# A nanobody against a helical face of ZapA

An aspartate lies between a glycine and a valine on a helix of the bacterial cell division protein ZapA, placing a negative charge beside a largely hydrophobic stretch. The helical surface around it was the site considered here for a 124-residue nanobody.

Target sequence: MAEVTVRVNNKPYTVGCADGQEGRVQELARLFDEHVEMVVGDVGSIGEVRLFLMAALLMIDEMQDLKVQLEEQQSATARMSAGAHEMERRAAFAITDAAERLEKLVADKA

Starting nanobody: QVQLQESGGGLVQAGGSLRLSCTVSGRTYGNRVMGWFRQAAGKGREFVAAMKWRSGRTYHTDSVKGRFTISKDSAKNTMYLQMNSLKPEDTAVYYCAHSLFLWALISGDDIANWGQGTQVTVSS

This is the structural model for those sequences.
């Protein structure tokens, strides 16, 4: 078990973490501090608890937007794949049909 | 503090087009929502369109859907409202605004920072 000190809104906080995770926790705190900075820039000083709550809400809102974007991309990819498979099936049928017609023509000449 | 400056208003005939600009200064964008409101003479401000800055998702009120397009230029910290097929009922002072959340912006009640407004007049 390790501890790391992070700085958010220019104040230190000690956070416990697994051994070897200190750098990851520092990076996550830096990212959180960016969201805290956005709240301070928009609404000014509002007290630490409310500030962190609003920063958390911004992060959750962003996460929900990313989920919607991911679902939209997955749906678009599925539609494109289905269209490509249908075109492949139609092409395969046309080739097979043409081959059968040619075989009949050759056989009749014989 | 964020400062907003609208521009691009003017007089145009019905069926014409205008592009409004809203330049943001003082702070960088982020996970903010920006949008446009309008206020016709004797009426309250009404929501027109909004955009989540990071994702680019847009929202339009029904009366302008298909005619107005909201967009951005992140390098210039500028939001645009392209208004096509303008009608006399689009005549209003147009304001840009920002908020942390879409629902707070659309309600219009908790918006602290408005621009000064730009007049759009559509003649018959």
């Amino acid at each position: 078990m390790a501890e790391v000190t992070v700085r958010v809104n220019n104040k230190p906080y000690t956070v416990g973490c697994a051994d070897g995770q200190e750098g990851r926790v520092q990076e996550l705190a830096r990212l959180f501090d960016e969201h805290v900075e956005m709240v301070v820039g928009d609404v000014g000083s509002i007290g630490e608890v409310r500030l962190f709550l609003m920063a958390a809400l911004l992060m959750i809102d962003e996460m929900q937007d990313l989920k919607v974007q991911l679902e939209e991309q997955q749906s678009a990819t599925a539609r494109m794949s289905a269209g490509a498979h249908e075109m492949e099936r139609r092409a395969a049928f046309a080739i097979t049909d043409a081959a059968e017609r040619l075989e009949k023509l050759v056989a009749d000449k014989a | 503090q964020v400062q907003l400056q609208e521009s691009g208003g003017g007089l145009v005939q019905a069926g014409g087009s205008l592009r409004l600009s809203c330049t943001v200064s003082g702070r960088t964008y982020g996970n903010r929502v920006m949008g446009w409101f309008r206020q016709a003479a004797g009426k309250g401000r009404e929501f027109v369109a909004a955009m989540k800055w990071r994702s680019g998702r847009t929202y339009h009120t029904d009366s302008v859907k298909g005619r107005f397009t909201i967009s951005k230029d992140s390098a210039k910290n500028t939001m645009y409202l392209q208004m096509n097929s303008l009608k006399p009922e689009d005549t209003a002072v147009y304001y840009c605004a920002h908020s942390l959340f879409l629902w707070a912006l659309i309600s219009g009640d908790d918006i602290a920072n408005w621009g000064q407004g730009t007049q759009v007049t559509v003649s018959s």

All structures and binding effects below were predicted by computation, and none is an experimental finding. Residues are numbered sequentially along each chain, without an antibody numbering scheme. Every mutation was made in the nanobody, on the best design up to that point, called the reference.

## The CDR3 loop

The first variant carried p.Ala104Phe in CDR3. The starting design had no reliably modelled position on ZapA, so the alanine had no assignable contacts. The variant ranked about level with the start and was not kept. Its phenylalanine lay against ZapA Val43 and Met54, a chemically reasonable match that brought no clear gain in this background.

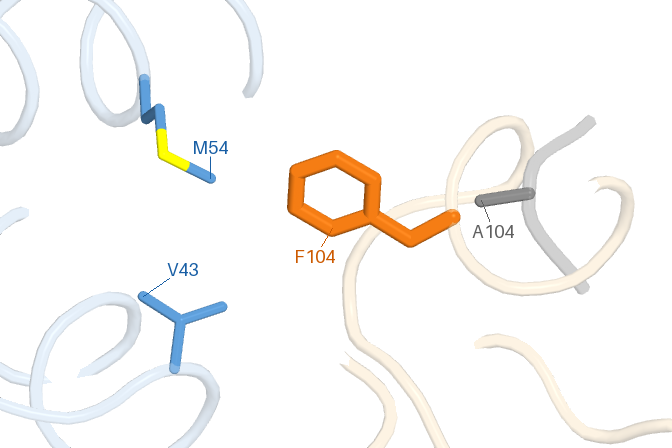
The p.Ala104Phe mutation near ZapA Val43 and Met54, with the old side chain in gray, the new one in orange and target residues in blue. These views use one predicted model apiece and draw its polar contacts as dashes; the text counts only contacts that most of the models share.

Earlier in the same loop, p.Ser99Lys replaced a serine whose partners were likewise unknown. This variant ranked higher and became the reference. The nanobody now had a defined placement, with Lys99 just grazing ZapA Asp42. So light a contact hardly explained the gain, although a positive charge may have suited this acidic surface.

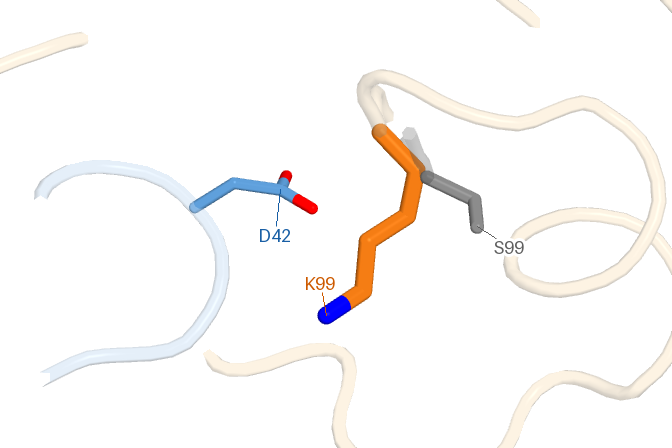
The p.Ser99Lys mutation beside ZapA Asp42.

## CDR2, its acidic partners and the neighboring loops

The next variant combined p.Tyr29Phe in CDR1 with p.Lys52Arg in CDR2. Tyr29 had rested on ZapA Met38, while Lys52 had formed salt bridges with ZapA Asp61 and Asp65. The pair was predicted to weaken binding and was dropped. The model could no longer place the nanobody with confidence. Both mutations were conservative, and the earlier contacts did not explain the loss.

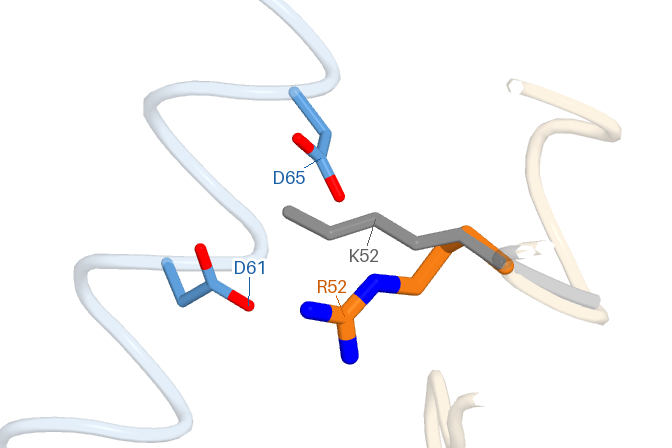
The p.Lys52Arg mutation near ZapA Asp61 and Asp65, with the variant superposed on the reference pose.

In CDR3, p.Asp110Glu lengthened an acidic side chain that had made no consistent contact with ZapA. The ranking was essentially unchanged, and the reference stood. Glu110 also found no lasting partner, which probably accounted for the neutral result, although nanobody Arg57 gained a salt bridge to ZapA Asp65.

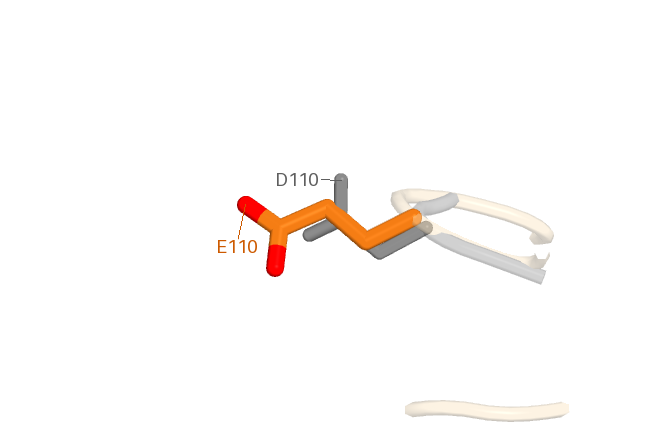
The p.Asp110Glu mutation, with no ZapA residue near enough to be drawn.

Three mutations then came together: p.Lys52Gly, p.Arg54Ser and p.Lys99Ser. Lys52 had paired with ZapA Asp61 and Asp65, Arg54 with Glu62, and Lys99 had brushed Asp42. This variant ranked far lower and was discarded. It had no dependable binding pose. Stripping three positive charges from a surface facing carboxylates was the likely cause, but the share of each could not be separated.

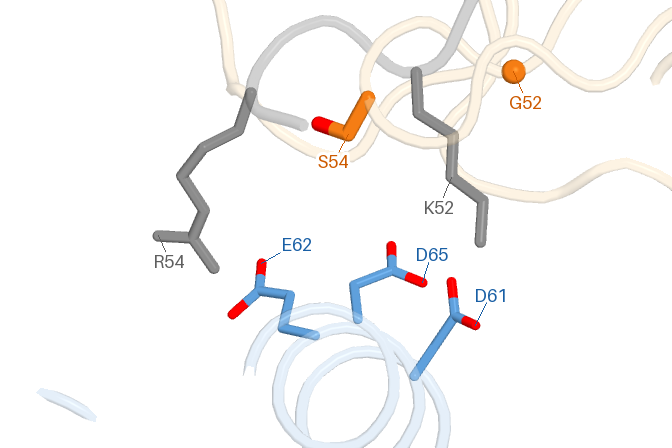
The p.Lys52Gly and p.Arg54Ser mutations opposite ZapA Asp61, Glu62 and Asp65.

## Central CDR3 and the hydrophobic patch

Nanobody Phe101 had packed against ZapA Met54, Leu57 and Leu58, and p.Phe101Met exchanged its ring for a flexible chain. Predicted binding weakened, so the phenylalanine stayed. The variant's placement became uncertain. Because methionine is also hydrophobic, this single mutation suggested that the patch needed the breadth and rigidity of the ring as well as a nonpolar partner.

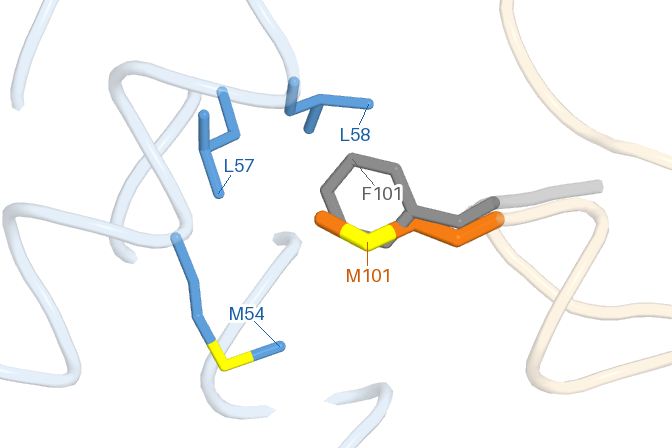
The p.Phe101Met mutation among ZapA Met54, Leu57 and Leu58.

Next door, p.Leu100Phe replaced a leucine that had touched ZapA Met38, Val39, Asp42 and Leu58. The variant ranked much the same and was not adopted. Phe100 kept all but Val39 and added a backbone hydrogen bond to Asp42. The pose shifted, bringing nanobody Arg54 to ZapA Leu66 and Gln69 while Phe101 left Leu57. Gains and losses may have cancelled.

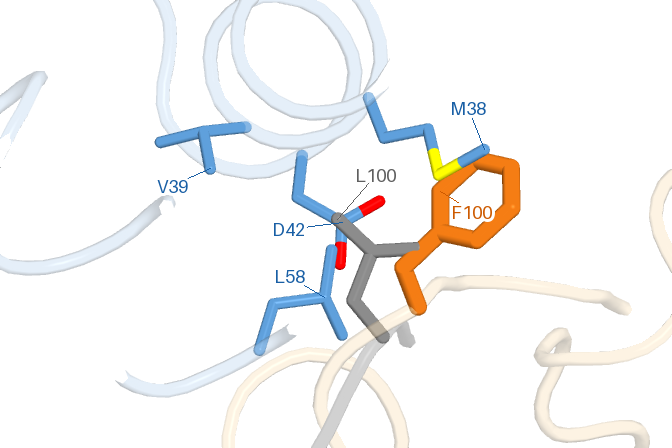
The p.Leu100Phe mutation with ZapA Met38, Val39, Asp42 and Leu58.

With p.Leu100Ile, the same leucine, still set against ZapA Met38, Val39, Asp42 and Leu58, gave way to its isomer. No appreciable change in binding was predicted, and leucine remained. Ile100 lost Met38 but made the backbone hydrogen bond to Asp42, against which Lys99 now packed. The position appeared to tolerate several medium-sized hydrophobic shapes.

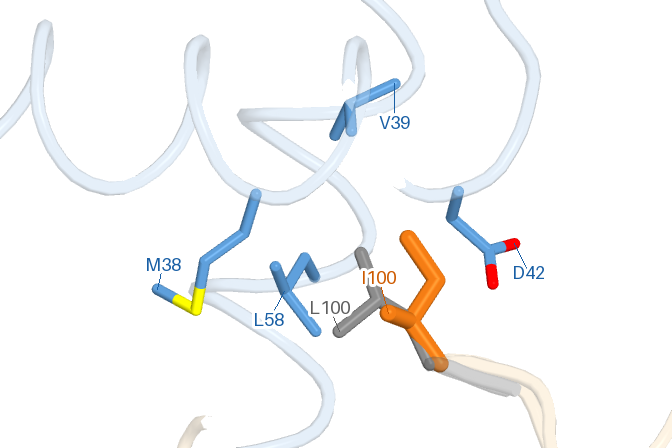
The p.Leu100Ile mutation with ZapA Met38, Val39, Asp42 and Leu58.

Another variant joined p.Asn31Arg in CDR1 to p.Lys99Arg and p.Leu100Trp. Asn31 had touched ZapA Leu58 and hydrogen-bonded to Glu62, Lys99 had skimmed Asp42, and Leu100 had covered the patch between Met38 and Leu58. The combination ranked lower and was set aside. No trustworthy pose emerged. The bulkier residues at 31 and 100 may have crowded the interface, though neither was tested alone.

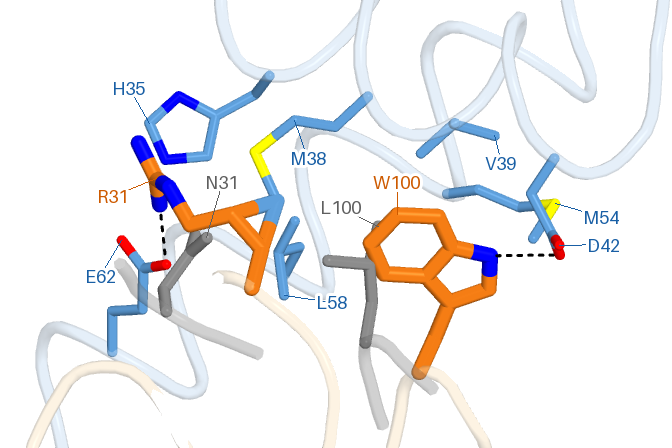
The p.Leu100Trp and p.Asn31Arg mutations near ZapA His35, Met38, Asp42, Leu58 and Glu62.

The pairing of p.Lys99Arg with p.Leu100Tyr again altered the lysine at the edge of ZapA Asp42 and the leucine on Met38, Val39, Asp42 and Leu58. It was predicted to strengthen binding, and both mutations entered the reference. Arg99 packed against Asp42 and hydrogen-bonded to the Gly41 backbone. Tyr100 covered Met38, Asp42 and Leu58, with a backbone hydrogen bond to Asp42. Nanobody Phe101 traded ZapA Leu57 for Val39, while Tyr29 reached Glu34 and Arg54 reached Gln69. The loop seemed better seated, but neither mutation could take sole credit.

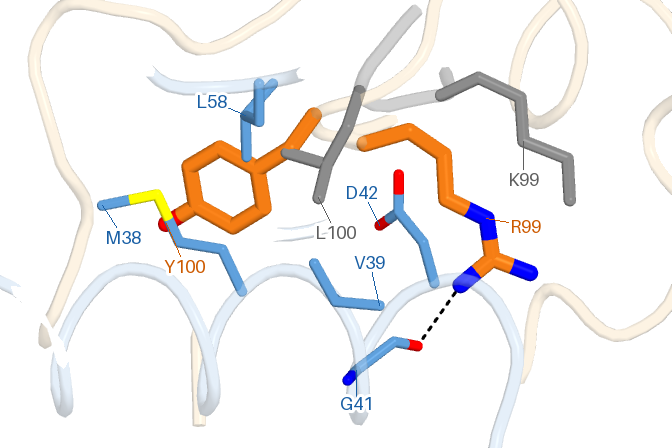
The p.Leu100Tyr and p.Lys99Arg mutations with ZapA Met38, Val39, Gly41, Asp42 and Leu58.

## The flanks of the patch

In CDR2, p.Lys52Arg was now made alone, at the lysine bridging ZapA Asp61 and Asp65. The variant ranked higher and took over as the reference. Arg52 preserved both salt bridges and packed against Asp65. Nanobody Arg57 also engaged ZapA Asp65 and Val68, and Arg27 touched Glu37. The broad guanidinium group plausibly suited the paired carboxylates, although its earlier showing alongside p.Tyr29Phe indicated that the benefit depended on context.

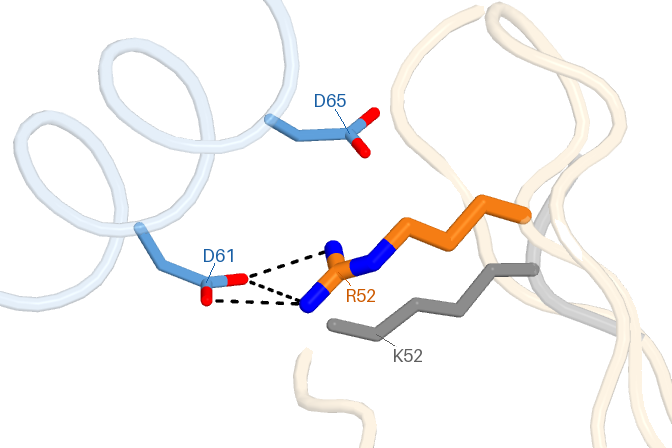
The p.Lys52Arg mutation facing ZapA Asp61 and Asp65.

The p.Ala104Phe mutation returned on this reference, in which the alanine had no persistent target contact. This time the prediction was for stronger binding, and the mutation was carried forward. Phe104 again packed against ZapA Val43 and Met54, while nanobody Arg27 lost its packing against Glu37. Covering this hydrophobic edge apparently paid off once the rest of the interface was settled.

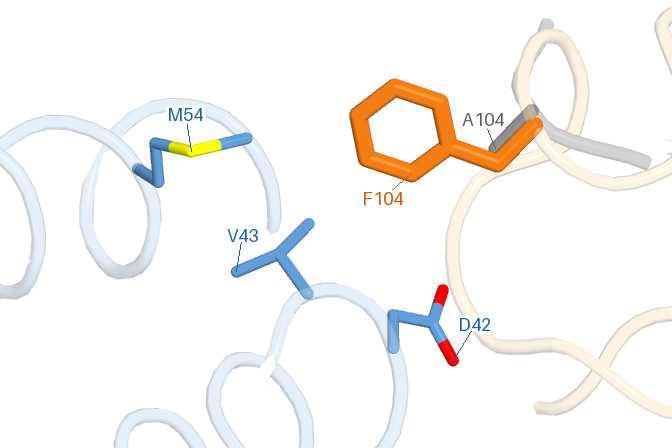
The p.Ala104Phe mutation beside ZapA Asp42, Val43 and Met54.

## CDR3 and CDR1 along the Asp42 helix

One variant paired p.Asn31Lys with p.Tyr100Ser. Asn31 had contacted ZapA Met38 and hydrogen-bonded to Glu62, while Tyr100 had lain across Met38, Asp42 and Leu58. Binding was predicted to weaken sharply, and neither mutation was kept. The nanobody lost its well-defined placement. Serine was probably too small to cover the patch, though losing the asparagine's hydrogen bond may also have mattered.

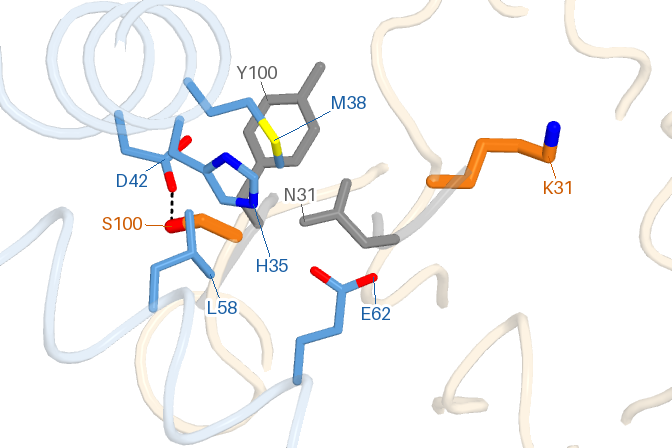
The p.Tyr100Ser and p.Asn31Lys mutations near ZapA His35, Met38, Asp42, Leu58 and Glu62.

The same tyrosine, on ZapA Met38, Asp42 and Leu58, was changed by p.Tyr100Leu, together with p.Ala112Ile at a CDR3 position without regular target contact. The variant ranked far below the reference and was abandoned. Leu100 retained the tyrosine's partners, Ile112 found none, and Arg99 gained a salt bridge to Asp42. In CDR1, however, Tyr29 lost ZapA Glu34 and its hydrogen bond to Glu37, and Asn31 lost Met38. The tyrosine may have helped position CDR1, or the isoleucine may have disturbed the loops.

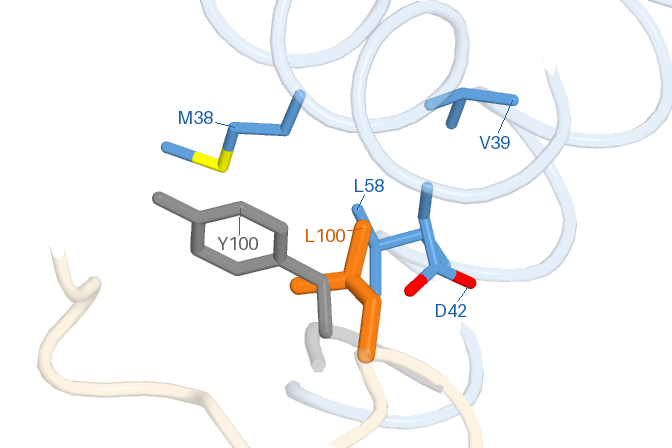
The p.Tyr100Leu mutation with ZapA Met38, Val39, Asp42 and Leu58.

By this stage nanobody Arg99 packed against ZapA Asp42 and hydrogen-bonded to that residue's backbone. Shortening it through p.Arg99Ser gave a lower-ranking variant, so arginine was retained. Ser99 still hydrogen-bonded to Asp42, but the packing disappeared, as did a backbone hydrogen bond between nanobody Phe101 and Asp42. A long, basic side chain seemed to support the neighboring loop better.

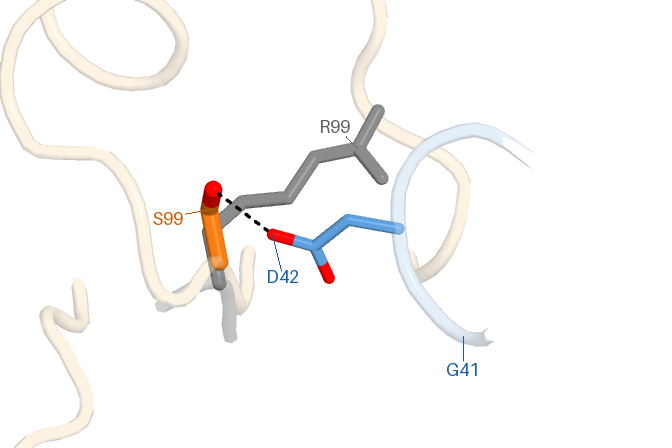
The p.Arg99Ser mutation beside ZapA Gly41 and Asp42.

The ring resting on ZapA Val43 and Met54 was enlarged by p.Phe104Trp. The model predicted weaker binding, and the reference kept phenylalanine. Trp104 touched the same residues, so the contacts offered no explanation. The larger indole may simply have fitted less comfortably.

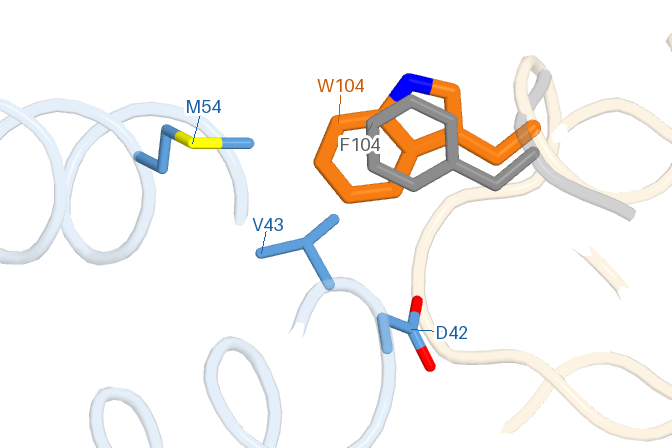
The p.Phe104Trp mutation beside ZapA Asp42, Val43 and Met54.

## Contacts across the three loops

A further variant carried p.Ser55Thr in CDR2 with p.Tyr100Leu and p.Phe104Ile. Ser55 had hydrogen-bonded to ZapA Asp65 and touched Gln69, Tyr100 had covered Met38, Asp42 and Leu58, and Phe104 had covered Val43 and Met54. It ranked much lower and went no further. Thr55 and Leu100 kept their predecessors' partners, but Ile104 scarcely reached Val43 and Met54. Despite new contacts from Arg54 and Arg99, CDR1 loosened again: Tyr29 lost ZapA Glu34 and its hydrogen bond to Glu37, and Arg27 lost a salt bridge to Glu37. That pattern in both p.Tyr100Leu variants pointed toward the tyrosine, without isolating it.

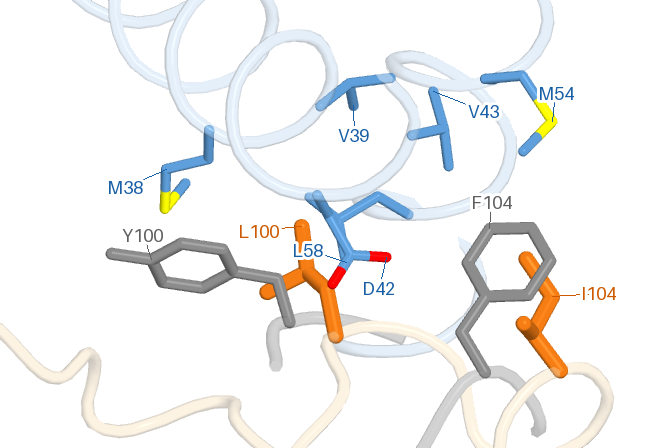
The p.Tyr100Leu and p.Phe104Ile mutations with ZapA Met38, Val39, Asp42, Val43, Met54 and Leu58.

The conservative mutations p.Tyr29Phe, p.Arg99Lys and p.Asp110Glu were then combined. Tyr29 had packed against ZapA Glu34, Glu37 and Met38 and hydrogen-bonded to Glu37, Arg99 had engaged Asp42, and Asp110 had lacked a stable partner. Together they were predicted to strengthen binding, giving a new reference. Phe29 kept the packing without the hydrogen bond, Lys99 matched the arginine's contacts, Glu110 reached ZapA Val43, and Arg27 packed against Glu37 again. The added packing may have helped, but the gain belonged to the set.

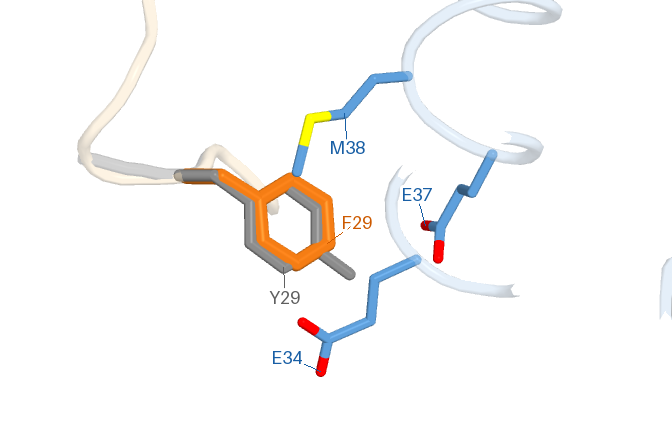
The p.Tyr29Phe mutation against ZapA Glu34, Glu37 and Met38.

Another variant brought together p.Arg52Lys, p.Arg54Ser and p.Phe101His. Arg52 had bridged ZapA Asp61 and Asp65, and Arg54 had paired with Glu62. Phe101 had packed against Val39, Asp42, Met54 and Leu58, with a backbone hydrogen bond to Asp42. The ranking fell steeply, and the reference was unchanged. The complex could not be modelled with confidence. A lost salt bridge, a polar ring in the hydrophobic patch and the reversal of a helpful mutation could all have contributed.

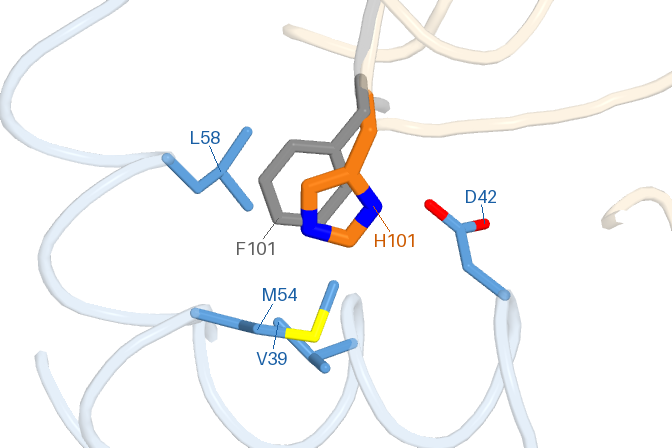
The p.Phe101His mutation among ZapA Val39, Asp42, Met54 and Leu58.

## The resulting interface

The best design carried p.Tyr29Phe, p.Lys52Arg, p.Ser99Lys, p.Leu100Tyr, p.Ala104Phe and p.Asp110Glu. It ranked far higher than the start and had a confidently predicted interface.

Final nanobody: QVQLQESGGGLVQAGGSLRLSCTVSGRTFGNRVMGWFRQAAGKGREFVAAMRWRSGRTYHTDSVKGRFTISKDSAKNTMYLQMNSLKPEDTAVYYCAHKYFLWFLISGDEIANWGQGTQVTVSS

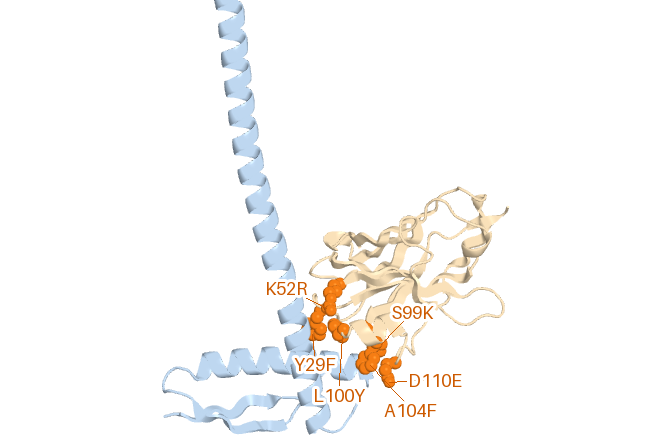
The whole final complex, with ZapA in pale blue, the nanobody in pale orange and the side chains that differ from the start as orange spheres.

The predictions favored an aromatic CDR3 over ZapA's hydrophobic patch. Nanobody Tyr100 covered Met38 and Leu58, Phe101 covered Val39, Met54 and Leu58, and Phe104 extended to Val43 and Met54, with Glu110 also touching Val43. ZapA Asp42 took backbone hydrogen bonds from positions 100 and 101 and was best accompanied by lysine or arginine at 99.

Around that core, the models favored positive charge against ZapA's carboxylates: Arg52 on Asp61 and Asp65, Arg54 on Glu62, Arg57 on Asp65 and Glu72, and Arg27 on Glu37. Nanobody Asn31 and Ser55 supplied hydrogen bonds to Glu62 and Asp65, while a ring at 29 lay on Glu34, Glu37 and Met38. Arg27 and Arg57 were never mutated, so their value was inferred from contacts alone.

Single mutations argued against serine at 99, methionine at 101 and tryptophan at 104. Combined mutations argued, less directly, against removing CDR2 charges, replacing Asn31 with a long basic residue, shrinking Tyr100 or making position 101 polar. Overall, the predictions favored tyrosine and phenylalanine rings at the center, bordered by long basic side chains.